Client: Which surface of the target does this binder cover?

Consultant: The target is a bacterial DUF4406 domain-containing protein. The 63-residue minibinder lies across a mostly helical face, where leucines and isoleucines are bordered by charged side chains.

Client: Here is the target sequence: MTVYIAGPMSDLPDSNYPAFNAVAKKLRAQGIDVRNPAENDAGSTGGTWEHYMRLGLRQLLECDEIMLLPGWRNSRGARIEHHIACELRMTVTEWSA

And the starting binder: SRYRLSEEEREELLYLIDQFLEFVRRLEEEDDDDEDGAFAYDPKILKPFIKRFLKKHDEKERR

Backbone model:
């Protein structure tokens, strides 16, 4: 079982990396395999949004579940990932801390 | 159950989505719109493209 973490990044302090990394840590502690886009150096290195979106989508297509962080509805990237996950009939879960 | 795509099929889907995202980017350049958080297109526009791709995948499974 592999989980992709999706949520807002570029509009938040530190590109919201701490929130992504905290969720990844908790899931991995449960023995879950995680694809965490914050580990792709996304958002803070100056690459285009499309380039990082492409990297994340490649990871999403490897996963069984999408884990949606708070605020995902206001993120263009997370909304796209959510729709793709739904069309592929992936498990969709919203993270609640 | 979820769709299980081969590596080749995943690459095809990524290519299709990438072309769609590039098309949207060009439209936004023409408008010179800085409303990134109020993105003009609805991601639901991707739905018919993905469904068309998955229909093609289902046809391959029958053959």
């Amino acid at each position: 079982m592999t989980v992709y973490i999706a949520g807002p990044m570029s509009d938040l302090p530190d590109s919201n990396y701490p929130a992504f990394n905290a969720v990844a840590k908790k899931l991995r502690a449960q023995g879950i395999d995680v694809r965490n886009p914050a580990e792709n150096d996304a958002g803070s290195t100056g690459g285009t949004w499309e380039h990082y979106m492409r990297l994340g989508l490649r990871q999403l297509l490897e996963c069984d579940e999408i884990m949606l962080l708070p605020g995902w509805r206001n993120s263009r990237g997370a909304r796209i990932e959510h729709h793709i996950a739904c069309e592929l009939r992936m498990t969709v879960t919203e993270w609640s801390a | 159950s979820r769709y299980r795509l081969s590596e080749e099929e995943r690459e095809e889907l990524l290519y299709l989505i990438d072309q769609f995202l590039e098309f949207v980017r060009r439209l936004e350049e023409e408008d010179d719109d800085d409303e990134d958080g109020a993105f003009a297109y609805d991601p639901k526009i991707l739905k018919p493209f993905i469904k068309r791709f998955l229909k093609k995948h289902d046809e391959k499974e029958r053959r």

How should I read the effects of substitutions in the binder?

Consultant: Structures and outcomes alike are computed from models of the interface, and none is measured.

Client: Do P43→M and I50→M hurt the starting binder's binding?

Consultant: No, they are predicted to help greatly, and both enter the working design. Binder position 43 keeps target H83 while letting go of R79 and I80. Position 50 keeps target E87 and trades I84 for L88, and binder F20 gains target I80. Flexible methionines may let the helices settle better, but neither substitution can be credited alone.

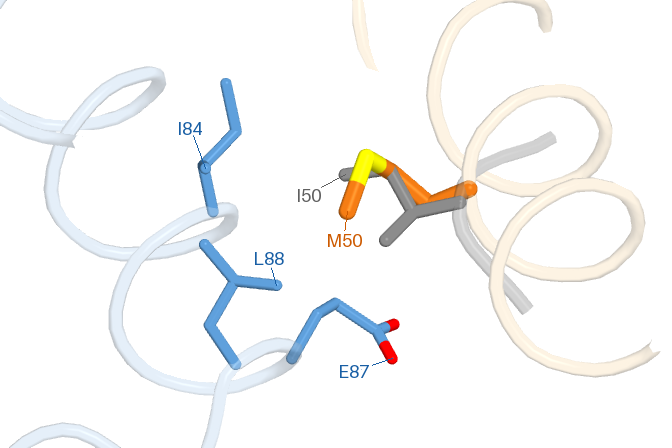
I50→M near target I84, E87 and L88, with the old side chain gray, the new one orange and target residues blue. In every panel, a dashed line is a polar contact in that particular model; the discussion ignores those that don't recur across predictions.

Client: If V24→Q were the only difference from the working design, would binding remain the same?

Consultant: No, it is predicted to decrease. Valine grazes target W49 and R76, whereas glutamine grazes only R76, and binder E28 stops resting against that arginine. A longer, polar side chain may fit this edge poorly.

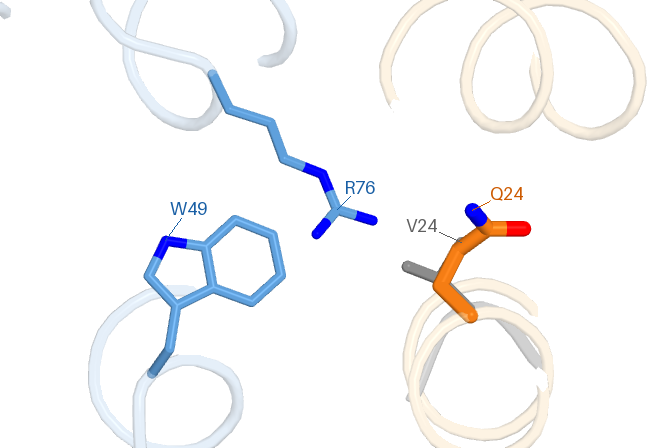
V24→Q beside target W49 and R76.

Client: With R25→Q and K47→Y, does the binder become less sticky toward the target?

Consultant: Yes, less sticky in the prediction. Glutamine still lies against target E50 but lacks arginine's complementary charge. Lysine rests on target H83, while tyrosine only brushes H83 and E87. Either loss could be responsible.

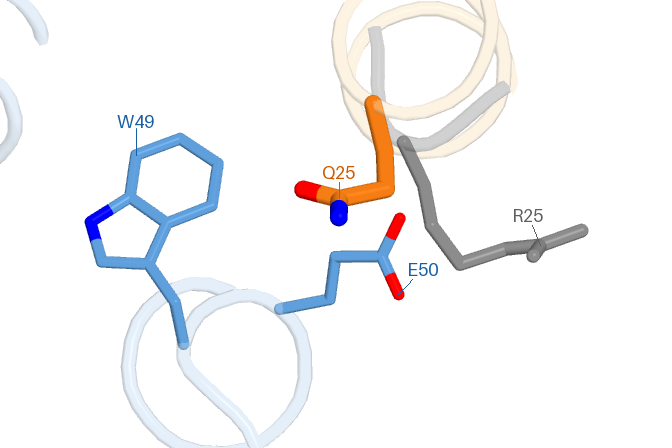
R25→Q beside target W49 and E50.

Client: Do E35→N and L46→F hurt binding?

Consultant: Yes, predicted binding falls sharply. Asparagine removes a negative charge near target D11, but also loses glutamate's hydrogen bond to the target R76 backbone. Phenylalanine meets target H83 and I84 as leucine does, though its ring may crowd them. This step cannot separate the two effects.

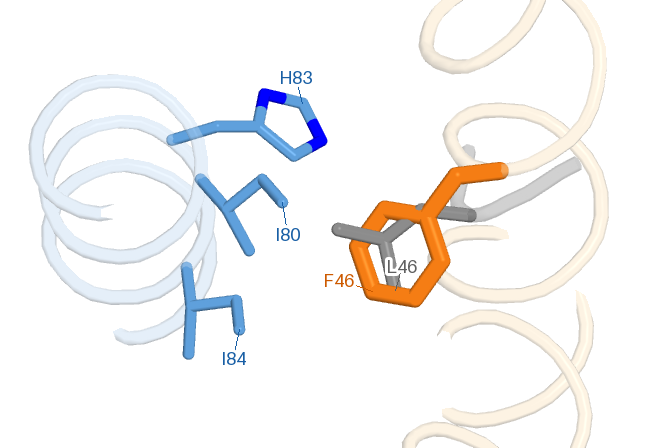
L46→F with target I80, H83 and I84.

Client: If F39→W and L46→M were the only differences, would binding remain the same?

Consultant: No, it is expected to drop a great deal. Tryptophan adds target R76 to phenylalanine's contacts with R79 and I80, and methionine retains target H83 and I84. Elsewhere the packing shifts both ways, with binder F20 losing target I80 and binder L13 losing target L88. The pair may disturb how the hydrophobic face sits.

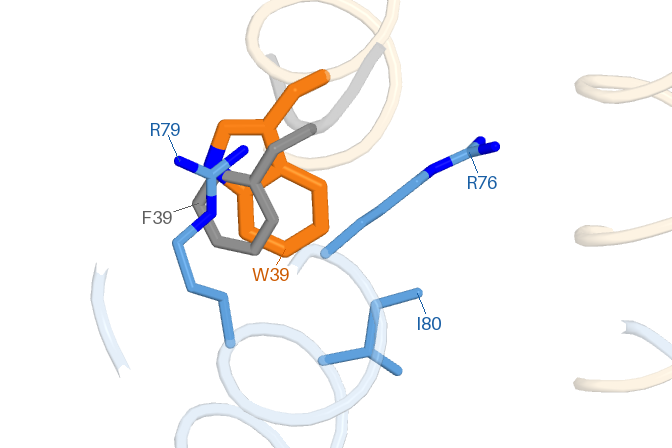
F39→W with target R76, R79 and I80.

Client: With F39→Y and L46→F, does the binder become less sticky?

Consultant: Yes, far less sticky in the model. Tyrosine keeps target R79 but loses I80, while position 46 still meets target H83 and I84. Each pair that replaces binder L46 fares badly, which suggests that leucine's shape matters, although none isolates it.

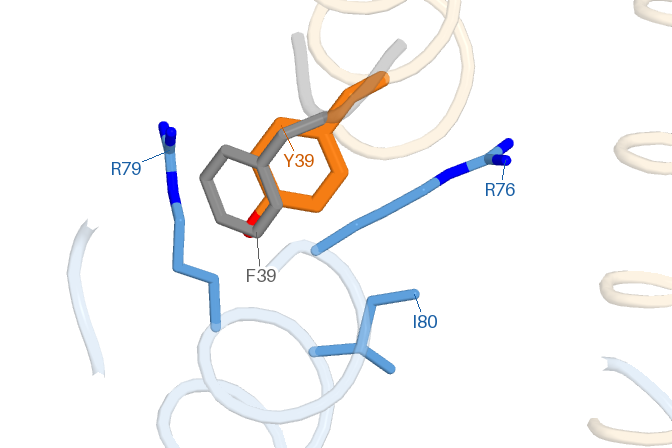
F39→Y with target R76, R79 and I80.

Client: Do R25→K and A38→V hurt binding?

Consultant: No, predicted binding is essentially unchanged, and the working design stays as it is. Lysine has a lighter contact with target E50 than arginine does but preserves the positive charge, which may be enough. Valine sits against target R76, as alanine does.

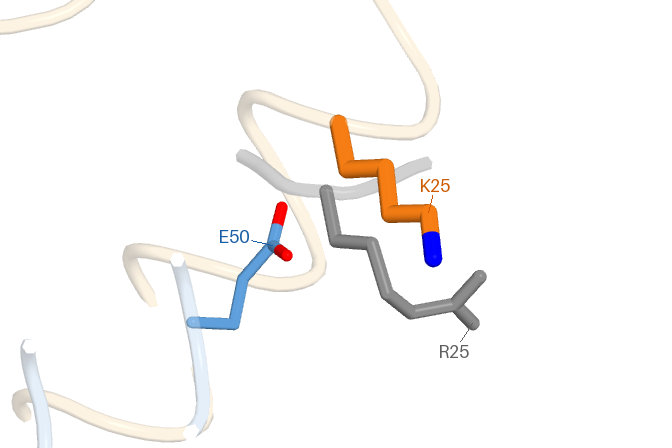
R25→K beside target E50.

Client: If I17→L and A38→V were the only differences, would binding remain the same?

Consultant: No, it is predicted to increase, and both are carried forward. Isoleucine contacts target L57, while leucine, branching farther from the backbone, spans L57 and I84. Valine only skims target R76, where alanine rests more closely. The leucine bridge is a plausible explanation, though it is not tested alone.

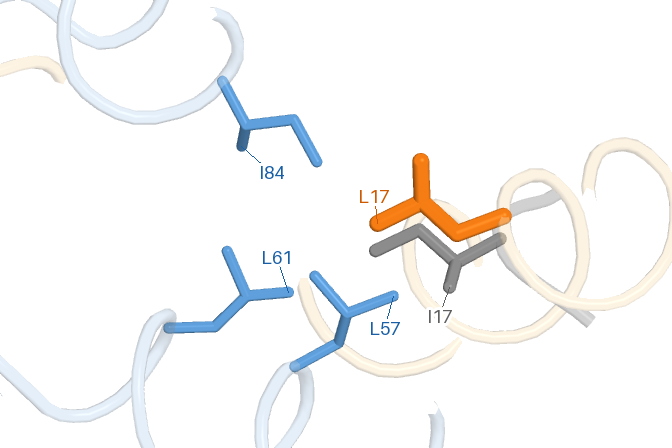
I17→L among target L57, L61 and I84.

Client: With D18→S, does the binder become less sticky?

Consultant: Yes, the prediction is less sticky. Aspartate forms a salt bridge with target R54, and serine replaces it with a hydrogen bond. A neutral hydroxyl is probably a weaker partner for arginine than a charged carboxylate.

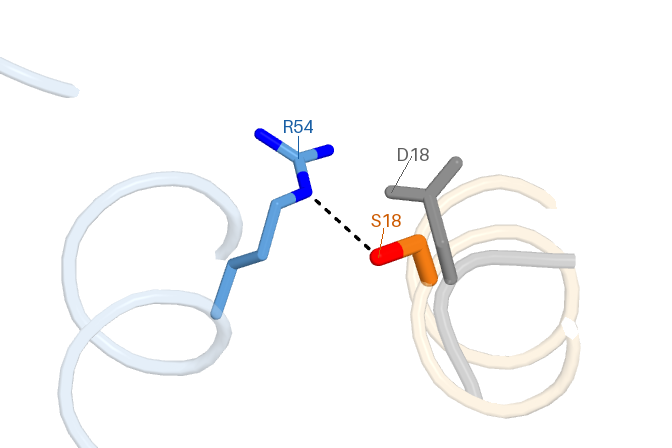
D18→S beside target R54.

Client: Does F20→D hurt binding?

Consultant: Yes, it severely weakens modelled binding. Phenylalanine covers target I80, whereas aspartate finds no lasting partner. Binder L13 also loses target L88, and binder F39 and D42 stop packing against target R76. A small, charged group seems a poor substitute for a ring over this hydrophobic spot.

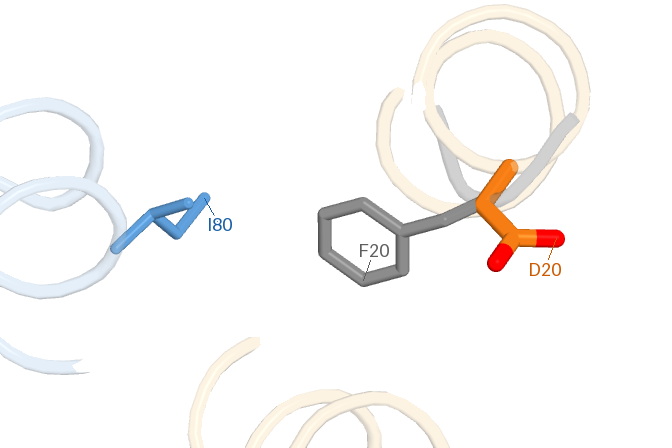
F20→D beside target I80.

Client: If F39→H were the only difference, would binding remain the same?

Consultant: No, it is expected to increase, so histidine joins the working design. Both rings lie against target R76, and no other contacts change. Histidine is smaller and more polar, but the contacts do not explain the gain.

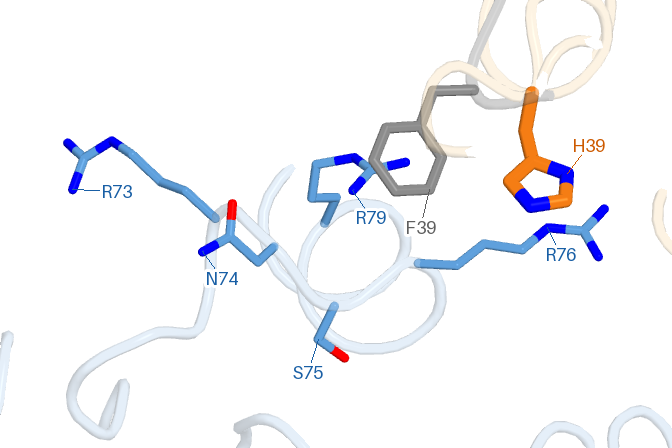
F39→H near target R73, N74, S75, R76 and R79.

Client: With R2→L and E8→S, does the binder become less sticky?

Consultant: Yes, it is predicted to be less sticky. Arginine makes a salt bridge with target D64 and a hydrogen bond to the target C63 backbone. Leucine can make neither, and keeps its packing with target D64 and M90 but not R89. Binder position 8 has no regular contact either way, so losing arginine is the likelier cause.

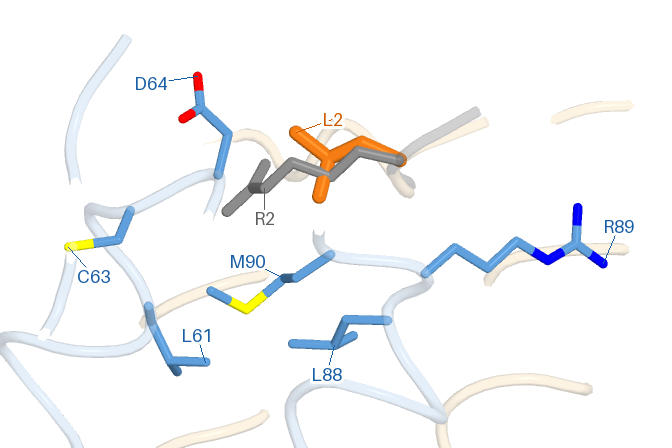
R2→L near target C63, D64, R89 and M90.

Client: Does R25→A hurt binding?

Consultant: Yes, it lowers predicted binding. Alanine touches target W49 in place of E50, and extra packing by binder L21 on target M53, R54 and L57 does not compensate. Together with the glutamine and lysine steps, this suggests that a positive charge near target E50 is useful.

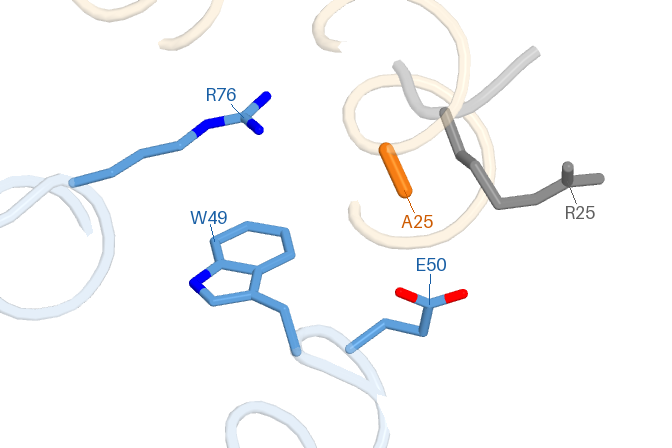
R25→A with target W49, E50 and R76.

Client: If F23→I and H39→M were the only differences, would binding remain the same?

Consultant: No, computed binding decreases. Methionine reaches target N74 and R79 as well as histidine's partner R76, while neither residue at binder position 23 holds a contact with the target. The contacts leave the cause unclear, and touching more residues is no guarantee of improvement.

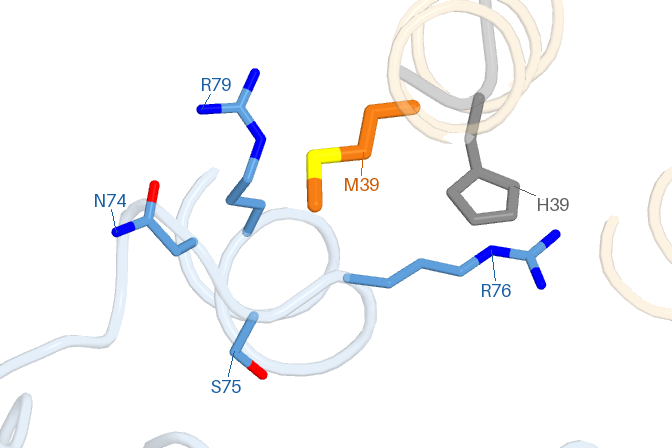
H39→M with target N74, S75, R76 and R79.

Client: With R2→L and H39→M, does the binder become less sticky?

Consultant: Yes, much less sticky by prediction. Leucine again gives up the polar links to target C63 and D64. Methionine spreads across target N74, S75, R76 and R79, while binder L46 loses target I80. Both substitutions may contribute.

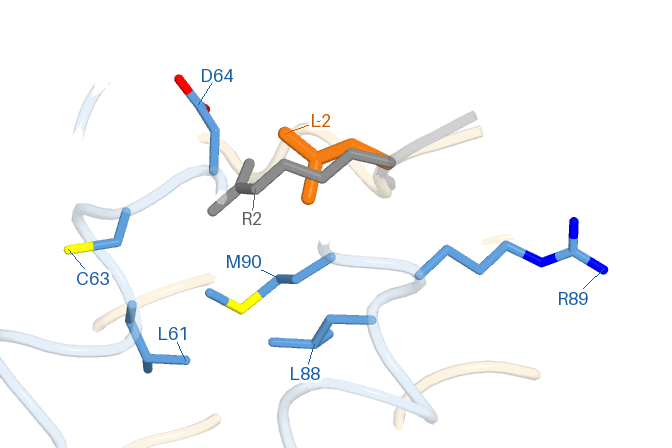
R2→L with target C63, D64, R89 and M90.

Client: Do R2→L and F20→M hurt binding?

Consultant: Yes, they are predicted to weaken it. The bonds to target C63 and D64 disappear, and methionine fails to keep phenylalanine's contact with target I80. Being hydrophobic may not suffice at position 20, although the arginine loss confounds that reading.

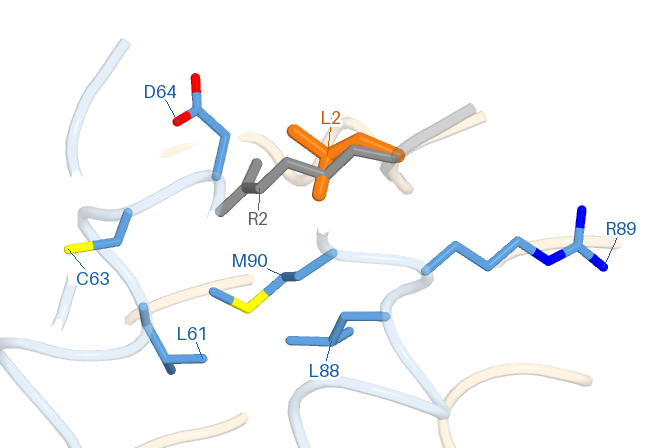
R2→L beside target C63, D64, R89 and M90.

Client: If D18→E were the only difference, would binding remain the same?

Consultant: No, a large decrease is predicted. Both acids lie against target R54 and form a salt bridge with it, so the contacts do not account for the drop. Perhaps glutamate's extra carbon makes the pairing awkward.

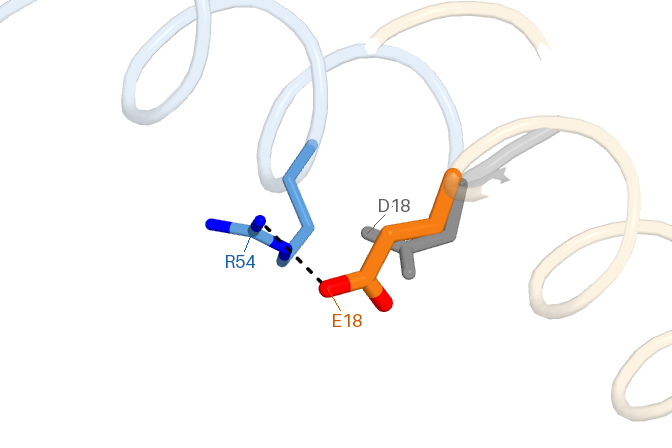
D18→E beside target R54.

Client: Which design comes out best overall?

Consultant: The one carrying I17→L, A38→V, F39→H, P43→M and I50→M. It is predicted to bind far better than the start, and its interface is modelled with confidence.

Its sequence is: SRYRLSEEEREELLYLLDQFLEFVRRLEEEDDDDEDGVHAYDMKILKPFMKRFLKKHDEKERR

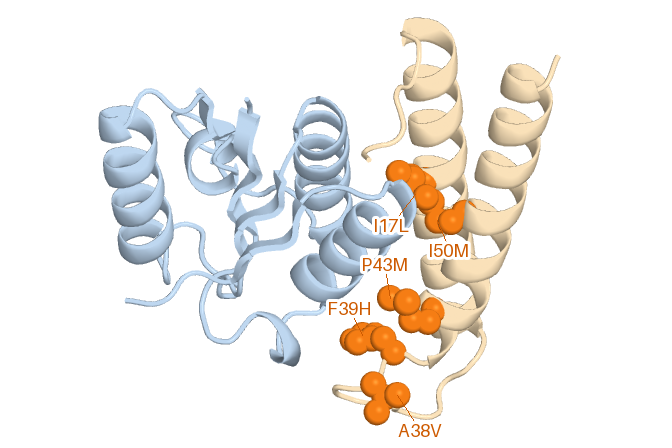
The final complex, with the target pale blue, the binder pale orange and side chains that differ from the start as orange spheres.

Client: So what does this target want from a binder?

Consultant: The predictions favor a closely fitted hydrophobic center. On the binder's first helix, L13, L14 and L17 cover target L57, L61, I84 and L88, while binder F20 covers target I80 and binder L21 meets target W49. From the second helix, binder M43, L46 and M50 lie along target I80, H83, I84, E87 and L88.

Around that center, they favor complementary charges: binder R2 at target D64, binder E11 at target R58, aspartate specifically at position 18 for target R54, and a positive residue at 25 near target E50. Binder E28 and D42 pair with target R76, where histidine does best among the residues tried at 39. Binder Y3 adds a backbone hydrogen bond to target L88.

They disfavor neutralizing or lengthening binder D18, putting aspartate at 20 or glutamine at 24, and trimming R25 to alanine. Replacing binder R2 or L46, or putting methionine or a larger ring at 39, also looks unfavorable, though that evidence comes only from paired substitutions.